Designing a minibinder against an SGNH/GDSL hydrolase

The target is an SGNH/GDSL hydrolase family protein from Bacteroidota.

Target sequence: MSAGGKKILWVFAFLVVTFTGDRIGGALLESIVSQSQFRFSRLYRGEAGCDLLFMGNSRGLIFYQPYIEEKTGLQTCNLSYNAMPMSLATVLLEDYLDNNKAPRKLILDISMLDTRMDENLSTGFNCYTPYSARLRNFLKARFPKAYYGGRVSHLYRYNNEVFQRALFYWKKSDKDWLLDRVITPTLQERVKEEGPFLFNFTGEMLADLKAVVDTYQEKGVEVALVVNPYYPPFAKKIANLDELIAAIEKATGLTVHNYADSIAGTEGFGDYQHLNKTGSRQYLDLLIKDGILPISDSFGFSEGGEH

Starting binder, the first reference: MDIKDIFKKLFNLYSDYLKKNHPEHYKILKKFFDSFMKNLDAIEKGKKVDSKKSEFNNFFYFLFLYVPLIIFADL

The predicted pose of the binder on its target:
Amino acid sequence: MSAGGKKILWVFAFLVVTFTGDRIGGALLESIVSQSQFRFSRLYRGEAGCDLLFMGNSRGLIFYQPYIEEKTGLQTCNLSYNAMPMSLATVLLEDYLDNNKAPRKLILDISMLDTRMDENLSTGFNCYTPYSARLRNFLKARFPKAYYGGRVSHLYRYNNEVFQRALFYWKKSDKDWLLDRVITPTLQERVKEEGPFLFNFTGEMLADLKAVVDTYQEKGVEVALVVNPYYPPFAKKIANLDELIAAIEKATGLTVHNYADSIAGTEGFGDYQHLNKTGSRQYLDLLIKDGILPISDSFGFSEGGEH
Amino acid sequence: MDIKDIFKKLFNLYSDYLKKNHPEHYKILKKFFDSFMKNLDAIEKGKKVDSKKSEFNNFFYFLFLYVPLIIFADL
Repeated sequence: MSAGGKKILWVFAFLVVTFTGDRIGGALLESIVSQSQFRFSRLYRGEAGCDLLFMGNSRGLIFYQPYIEEKTGLQTCNLSYNAMPMSLATVLLEDYLDNNKAPRKLILDISMLDTRMDENLSTGFNCYTPYSARLRNFLKARFPKAYYGGRVSHLYRYNNEVFQRALFYWKKSDKDWLLDRVITPTLQERVKEEGPFLFNFTGEMLADLKAVVDTYQEKGVEVALVVNPYYPPFAKKIANLDELIAAIEKATGLTVHNYADSIAGTEGFGDYQHLNKTGSRQYLDLLIKDGILPISDSFGFSEGGEH
Repeated sequence: MDIKDIFKKLFNLYSDYLKKNHPEHYKILKKFFDSFMKNLDAIEKGKKVDSKKSEFNNFFYFLFLYVPLIIFADL
């Protein structure tokens, strides 16, 4: 065999080993995703059925599922994720209904209607493209490089943060996300010097929200739109919150329940934008009191019935 | 079975061979393994994962593609 023929055989062997490694490795990582206890894996397996469904960005993680379940007697699912963009949330909420029984109620934190959310987070959901035509079409249209990269190399689908979380939660519950710190004196003083905070929302985000609301209401699901609490001195810096609320109310026909300054105690916050463990419990008690979080009809018989 | 322990075992499967026969590739694999494990620790602590630095996350490419190719070439 000539030196040129030997080189061609080596290139061929290289391609065969590479392709085989990619497909075997990809199949192993796909098996992990499909079996994971991560909330999006459970969504696509049809194991995320619940009475109360939650969606938001990092501020939606304060919907602490164990506490709500204890206090209401209802099953919960929280699909919130750091920097969740409205476009991806729309895809995930529609996929939820394709794979799971409709919930009794959907609670949305509307602070994710902001251009500061991470649109590139969507590329991490490439690891869920085997399970959803809607997600494939979304990624193909908006992130074609990421989508087609995952078609050529299966390992490429799993080279991201979303997969690493699915891997971490393979055998672990993903229900405990609460901050265990208090906003520092430094941040408390800094807020006095902060300029105005402005939401940058778009007509596309409003249209996406309306589509989700209409879809869930058509399925008989009650929808509640909330603004989760901010550290109150920071809440006063939000110059256009009323404008965002008015735009959402016009687009959806729903009242937005504004809790932005409803939790007064500094001890309830981890930073300007996030309740901590203490503040989350106080807020959830308020949501139950106001009827945003309903109570199970049977709960009173076993627990004394008062909240 | 802790997922960290599984990946420690997978890393160790190749580490002695690479350390002896391909020390520069061992250093690269170790770097990617450490970055991968750091991300798992960040998730456990509720901290932000450094997804930009790990976007290409070569640990899986090294584990499933590159190391098998090195071993194949040594045959």

All structures and outcomes here are predictions from a structural model, plausible but not confirmed by measurement.

Variant 1. What does Ile43Leu/Tyr61Phe/Phe64Leu do to the binder? Ile43 touches target Gln164, Arg165, Phe168 and Tyr169, while Phe64 covers target Gly25, Leu28 and Leu155. Tyr61 rests on target Leu155 and hydrogen-bonds to Ser153 and the Tyr156 backbone.

Result: The variant is disfavored by the calculation. Phe61 lacks the hydroxyl for those bonds, Leu64 reaches only target Leu155, and Leu43 keeps only Arg165 and Phe168. Any of these losses could contribute.

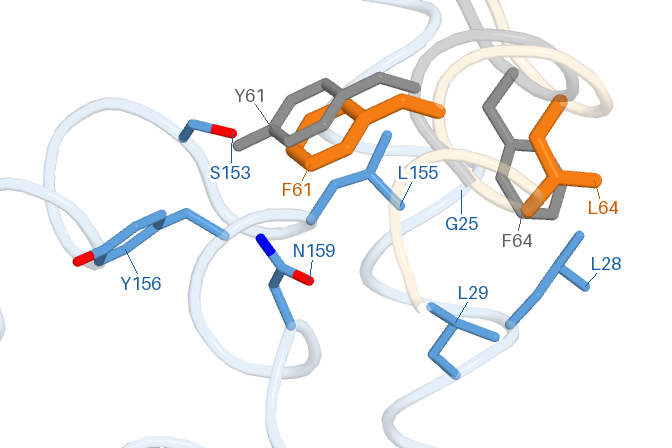
Tyr61Phe/Phe64Leu, with old side chains gray, new ones orange, and target residues including Leu28, Ser153 and Leu155 blue. Each close-up shows one of several predicted models, with close polar atoms joined by dashes; the discussion ignores those that don't recur across predictions.

Variant 2. Binder Glu44 lies against target Phe168. What if Glu44Lys reverses its charge?

Result: The calculation has no clear preference, so the reference stays. Lys44 also touches Phe168, suggesting that this contact depends little on charge.

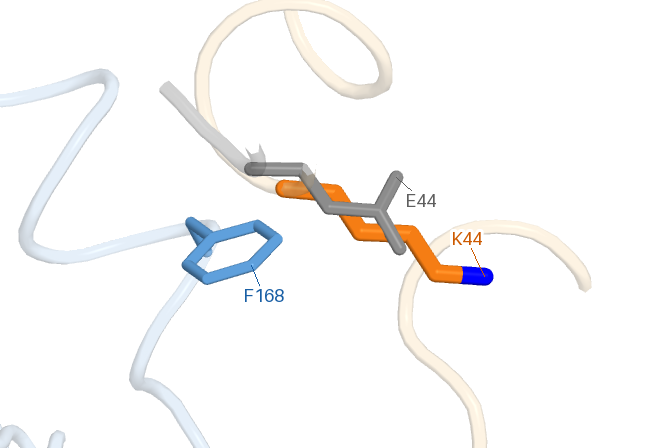
Glu44Lys beside target Phe168.

Variant 3. Binder Leu65 sits among target Thr18, Gly21, Asp22 and Leu155. How does Leu65Ile fare?

Result: It is favored by the calculation and becomes the reference. Ile65 has the same neighbors, so the contacts do not explain the gain. Branching nearer the backbone may fit this space better.

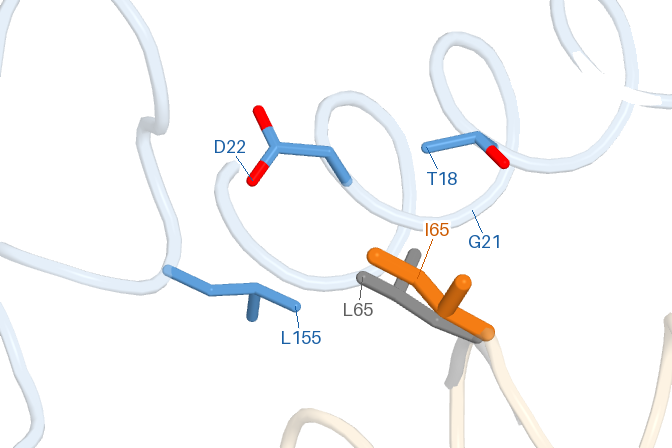
Leu65Ile with target Thr18, Gly21, Asp22 and Leu155.

Variant 4. What follows from Phe60Leu, which replaces a binder ring touching target Leu29 and Phe163?

Result: The mutation is neither favored nor disfavored, and is not kept. Leu60 retains target Leu29 and trades Phe163 for Tyr158, so a ring seems optional here.

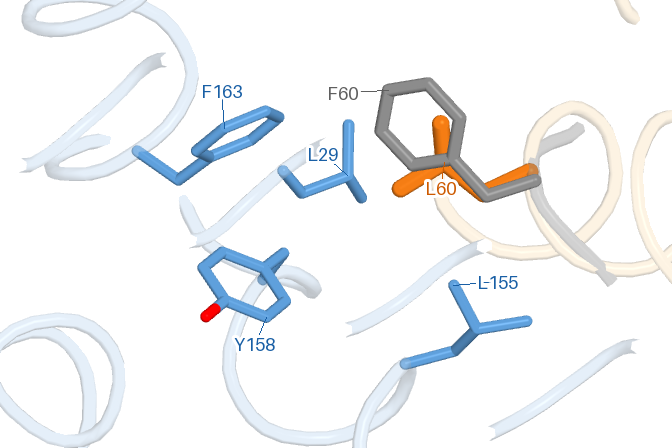
Phe60Leu with target Leu29, Tyr158 and Phe163.

Variant 5. How does the binder respond to Asn57Asp/Tyr61Phe/Ile65Phe? Asn57 makes a backbone hydrogen bond with target Asn159, Tyr61 bonds to target Ser153 and Tyr156, and Ile65 fills the space by target Gly21.

Result: The calculation strongly disfavors this combination. Asp57 only grazes Asn159, the tyrosine's bonds vanish, and Phe65 touches only target Thr18. A ring may be too bulky at 65, though its effect is not isolated.

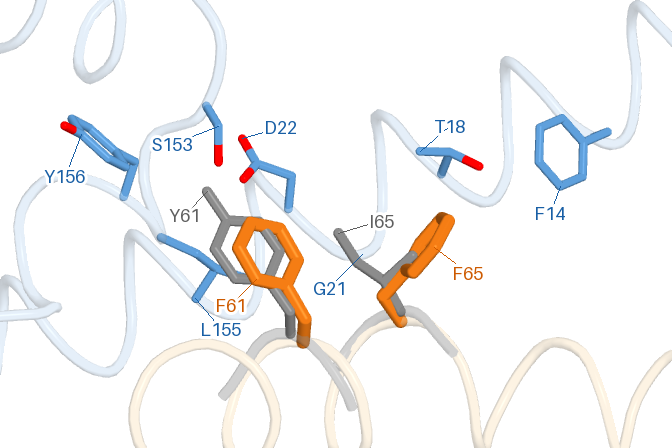
Ile65Phe/Tyr61Phe with target Thr18, Gly21, Ser153 and Leu155.

Variant 6. What comes of Lys8Tyr/Val49Ser/Tyr61Phe/Phe64Leu? Binder Lys8 has no lasting target contact, Val49 touches target Glu161, and Tyr61 and Phe64 both lean on target Leu155.

Result: This variant is heavily disfavored by the calculation. Tyr8 finds no steady partner, and the other new residues make only faint contact. Weaker packing around Leu155 and the missing Tyr61 hydrogen bonds are likely contributors.

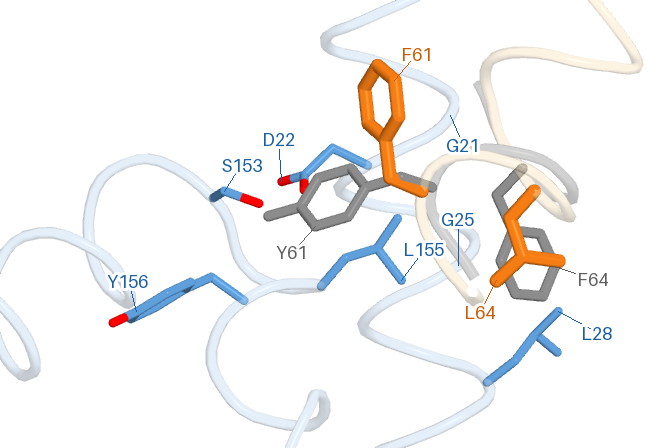
Phe64Leu/Tyr61Phe with target Gly25, Leu28, Ser153 and Leu155.

Variant 7. Binder Asn57 shares a backbone hydrogen bond with target Asn159. Does Asn57Ser make a difference?

Result: The calculation rates the two about equally, and Asn57 stays. Ser57 preserves the bond, which apparently tolerates either small, neutral polar residue.

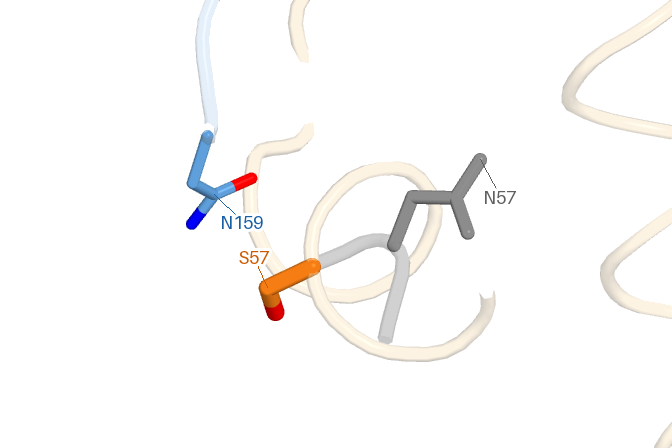
Asn57Ser beside target Asn159.

Variant 8. What is the effect of Ile43Asp/Phe64Asn/Ala73Trp? Binder Ile43 meets target Gln164, Arg165 and Phe168, Phe64 spans target Gly25, Leu28 and Leu155, and Ala73 brushes target Trp10.

Result: The calculation disfavors it. The binder shifts, with Asp43 keeping only Phe168, Asn64 only Gly25, and Trp73 no stable contact. Polar side chains probably substitute poorly for the hydrophobic packing at 43 and 64.

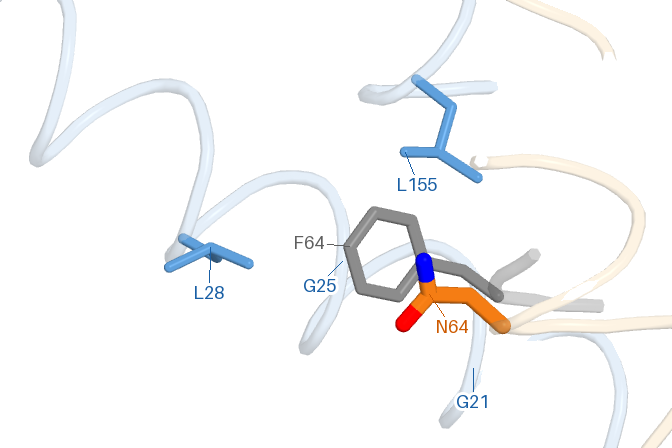
Phe64Asn with target Gly21, Gly25, Leu28 and Leu155.

Variant 9. How does Met1Ile/Ile3Val/Phe64Asn compare with the reference? Binder Met1 has no steady partner, Ile3 touches target Leu167 and Trp170, and Phe64 bridges target Gly25, Leu28 and Leu155.

Result: These mutations are disfavored by the calculation. Ile1 grazes target Lys171 and Val3 retains the old contacts, but Asn64 loses both leucines, making it the likeliest cause.

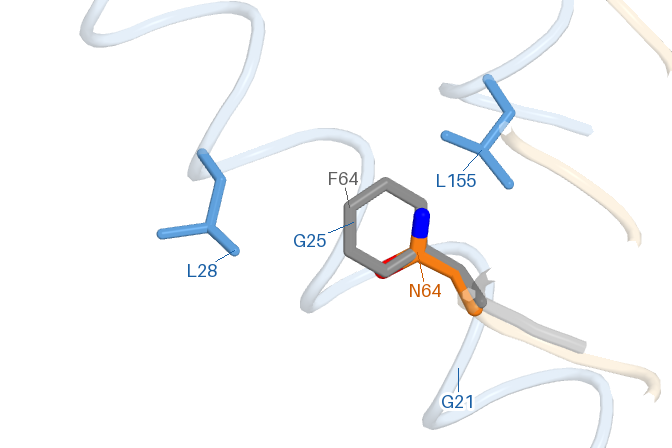
Phe64Asn near target Gly25, Leu28 and Leu155.

Variant 10. What happens with Glu55Pro/Tyr61Phe/Ile65Leu/Leu69Pro, all in the binder's third helix? Glu55 has no regular contact, and Tyr61 bonds to target Ser153 and Tyr156. Ile65 sits by target Gly21, and Leu69 on target Phe14 and Val17.

Result: The set is disfavored by the calculation. The prolines leave their positions' contacts unchanged, Phe61 loses the hydrogen bonds, and Leu65 loses Gly21. Undoing Leu65Ile, removing the hydroxyl and straining the helix with proline could each matter.

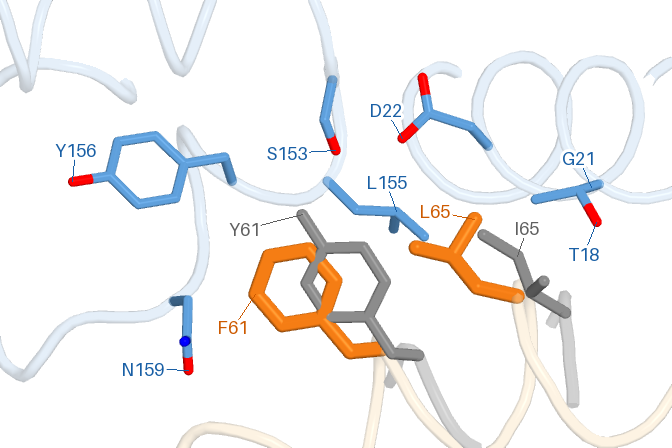
Ile65Leu/Tyr61Phe with target Gly21, Ser153, Leu155 and Tyr156.

Variant 11. Where does Ile3Leu/Tyr61Ile/Ile65Leu lead? Binder Ile3 rests on target Leu167 and Trp170, while Ile65 and the hydrogen-bonding Tyr61 both contact target Leu155.

Result: The calculation disfavors it by a wide margin. Both new leucines keep the old partners, but Ile61 forms no hydrogen bonds and scarcely reaches Leu155. Binder Asn39 also lets go of target Gln164. The lost tyrosine is the main suspect.

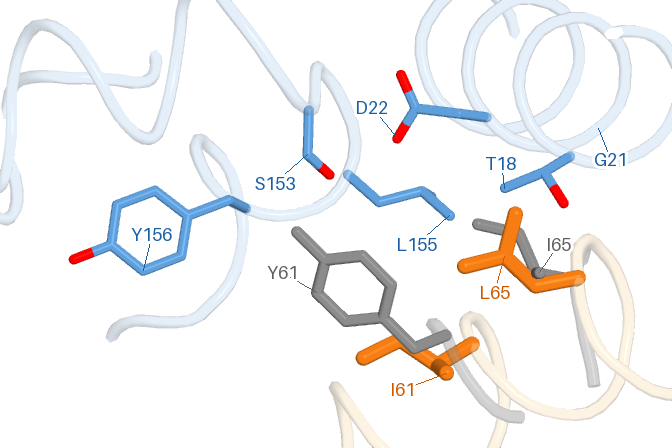
Ile65Leu/Tyr61Ile with target Thr18, Ser153, Leu155 and Tyr156.

Variant 12. What does Phe7Ile/Val49Ile/Ser54Tyr change? Binder Phe7 touches target Leu167. In the binder's loop, Val49 meets target Glu161 and Ser54 has no lasting contact.

Result: Favored by the calculation, this becomes the reference. Ile7 keeps Leu167, Tyr54 takes over Glu161, and Ile49 moves to target Ser58, Leu61, Leu179 and His274. Broader loop contact may explain the gain, but no single mutation can be credited.

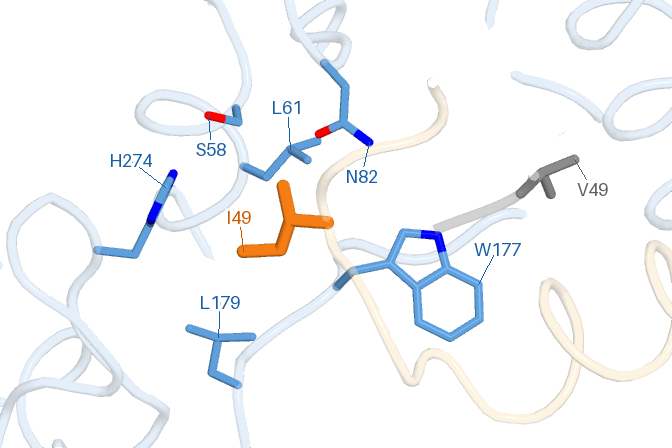
Val49Ile with target Ser58, Leu61, Leu179 and His274, the old binder overlaid on the new pose.

Variant 13. How does Ile3Ser/Ile49Val/Lys52Arg/Phe72Glu fare? Binder Ile3 touches target Leu167 and Trp170, Ile49 the patch around target Leu179, and Phe72 target Ala13 and Val17. Lys52 has no steady partner.

Result: The calculation is roughly indifferent, so the reference stands. Ser3 touches target Leu167 and Phe168, Val49 replaces binder Tyr54 on target Glu161, and Arg52 stays free. Glu72 only skims the old partners. The contacts do not explain why these losses cost so little.

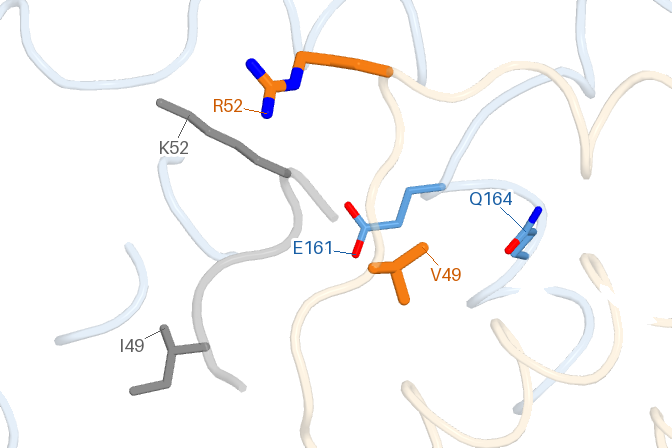
Ile49Val/Lys52Arg with target Glu161 and Gln164, the old binder overlaid on the new pose.

Variant 14. What about Ile7Phe/Glu44Leu/Asp50Pro/Ser51Thr? Binder Ile7 touches target Leu167, Glu44 meets target Phe168, Asp50 brushes target Asn82, and Ser51 has no regular contact.

Result: The calculation favors the variant, making it the reference. The binder shifts, Phe7 adds target Ile32, and Pro50 has no steady partner. Leu44 and Thr51 form backbone hydrogen bonds with target Lys172 and Asn159, respectively. Binder Lys48 gains a salt bridge to target Glu161, and Met1 a backbone bond with target Trp170. Together these may outweigh the packing lost by binder Phe36 and Asn39.

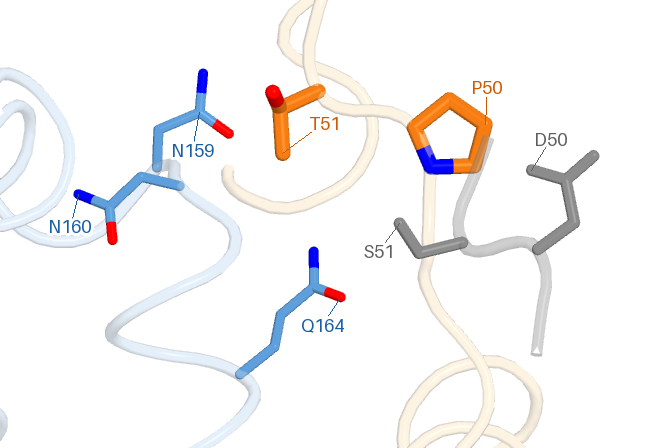
Ser51Thr/Asp50Pro with target Asn159, Asn160 and Gln164, the old binder overlaid on the new pose.

Variant 14 is the best design overall and is strongly favored by the calculation over the start, from which it differs by Glu44Leu/Val49Ile/Asp50Pro/Ser51Thr/Ser54Tyr/Leu65Ile.

Final sequence: MDIKDIFKKLFNLYSDYLKKNHPEHYKILKKFFDSFMKNLDAILKGKKIPTKKYEFNNFFYFLFIYVPLIIFADL

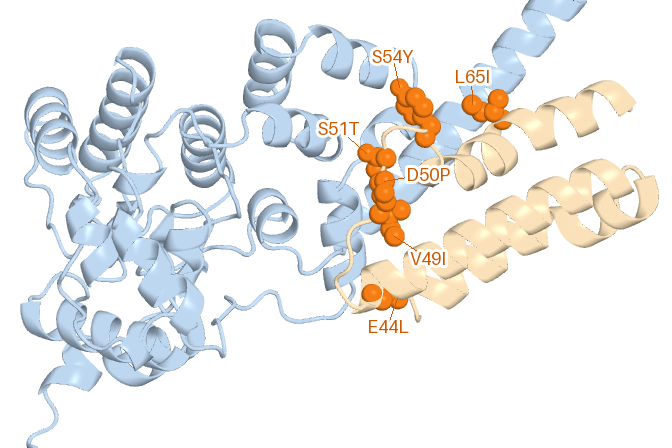
The final complex, with the target pale blue, the binder pale orange, and side chains that differ from the start as orange spheres.

Against this target, the predictions favor a largely hydrophobic binder face with well-placed hydrogen bonds. They prefer tyrosine at 61, bonding to target Ser153 and Tyr156, and phenylalanine at 64, reaching across target Gly25 to Leu28 and Leu155. Every variant replacing either is disfavored, although neither is mutated alone. At 65, isoleucine over leucine is the only gain traced to a single mutation.

Around this center, the favored design places hydrophobic residues 3, 6 and 7 near target Leu167 and Trp170, 43 on target Phe168, and 69 and 72 on target Phe14 and Val17. Its loop from 48 to 54 engages target Asn159, Glu161 and Gln164. Binder positions 44, 57 and 60 tolerate the single mutations tried. The predictions argue against removing the hydroxyl at 61, making 64 smaller or polar and, less certainly, placing a ring at 65 or a negative charge at 43.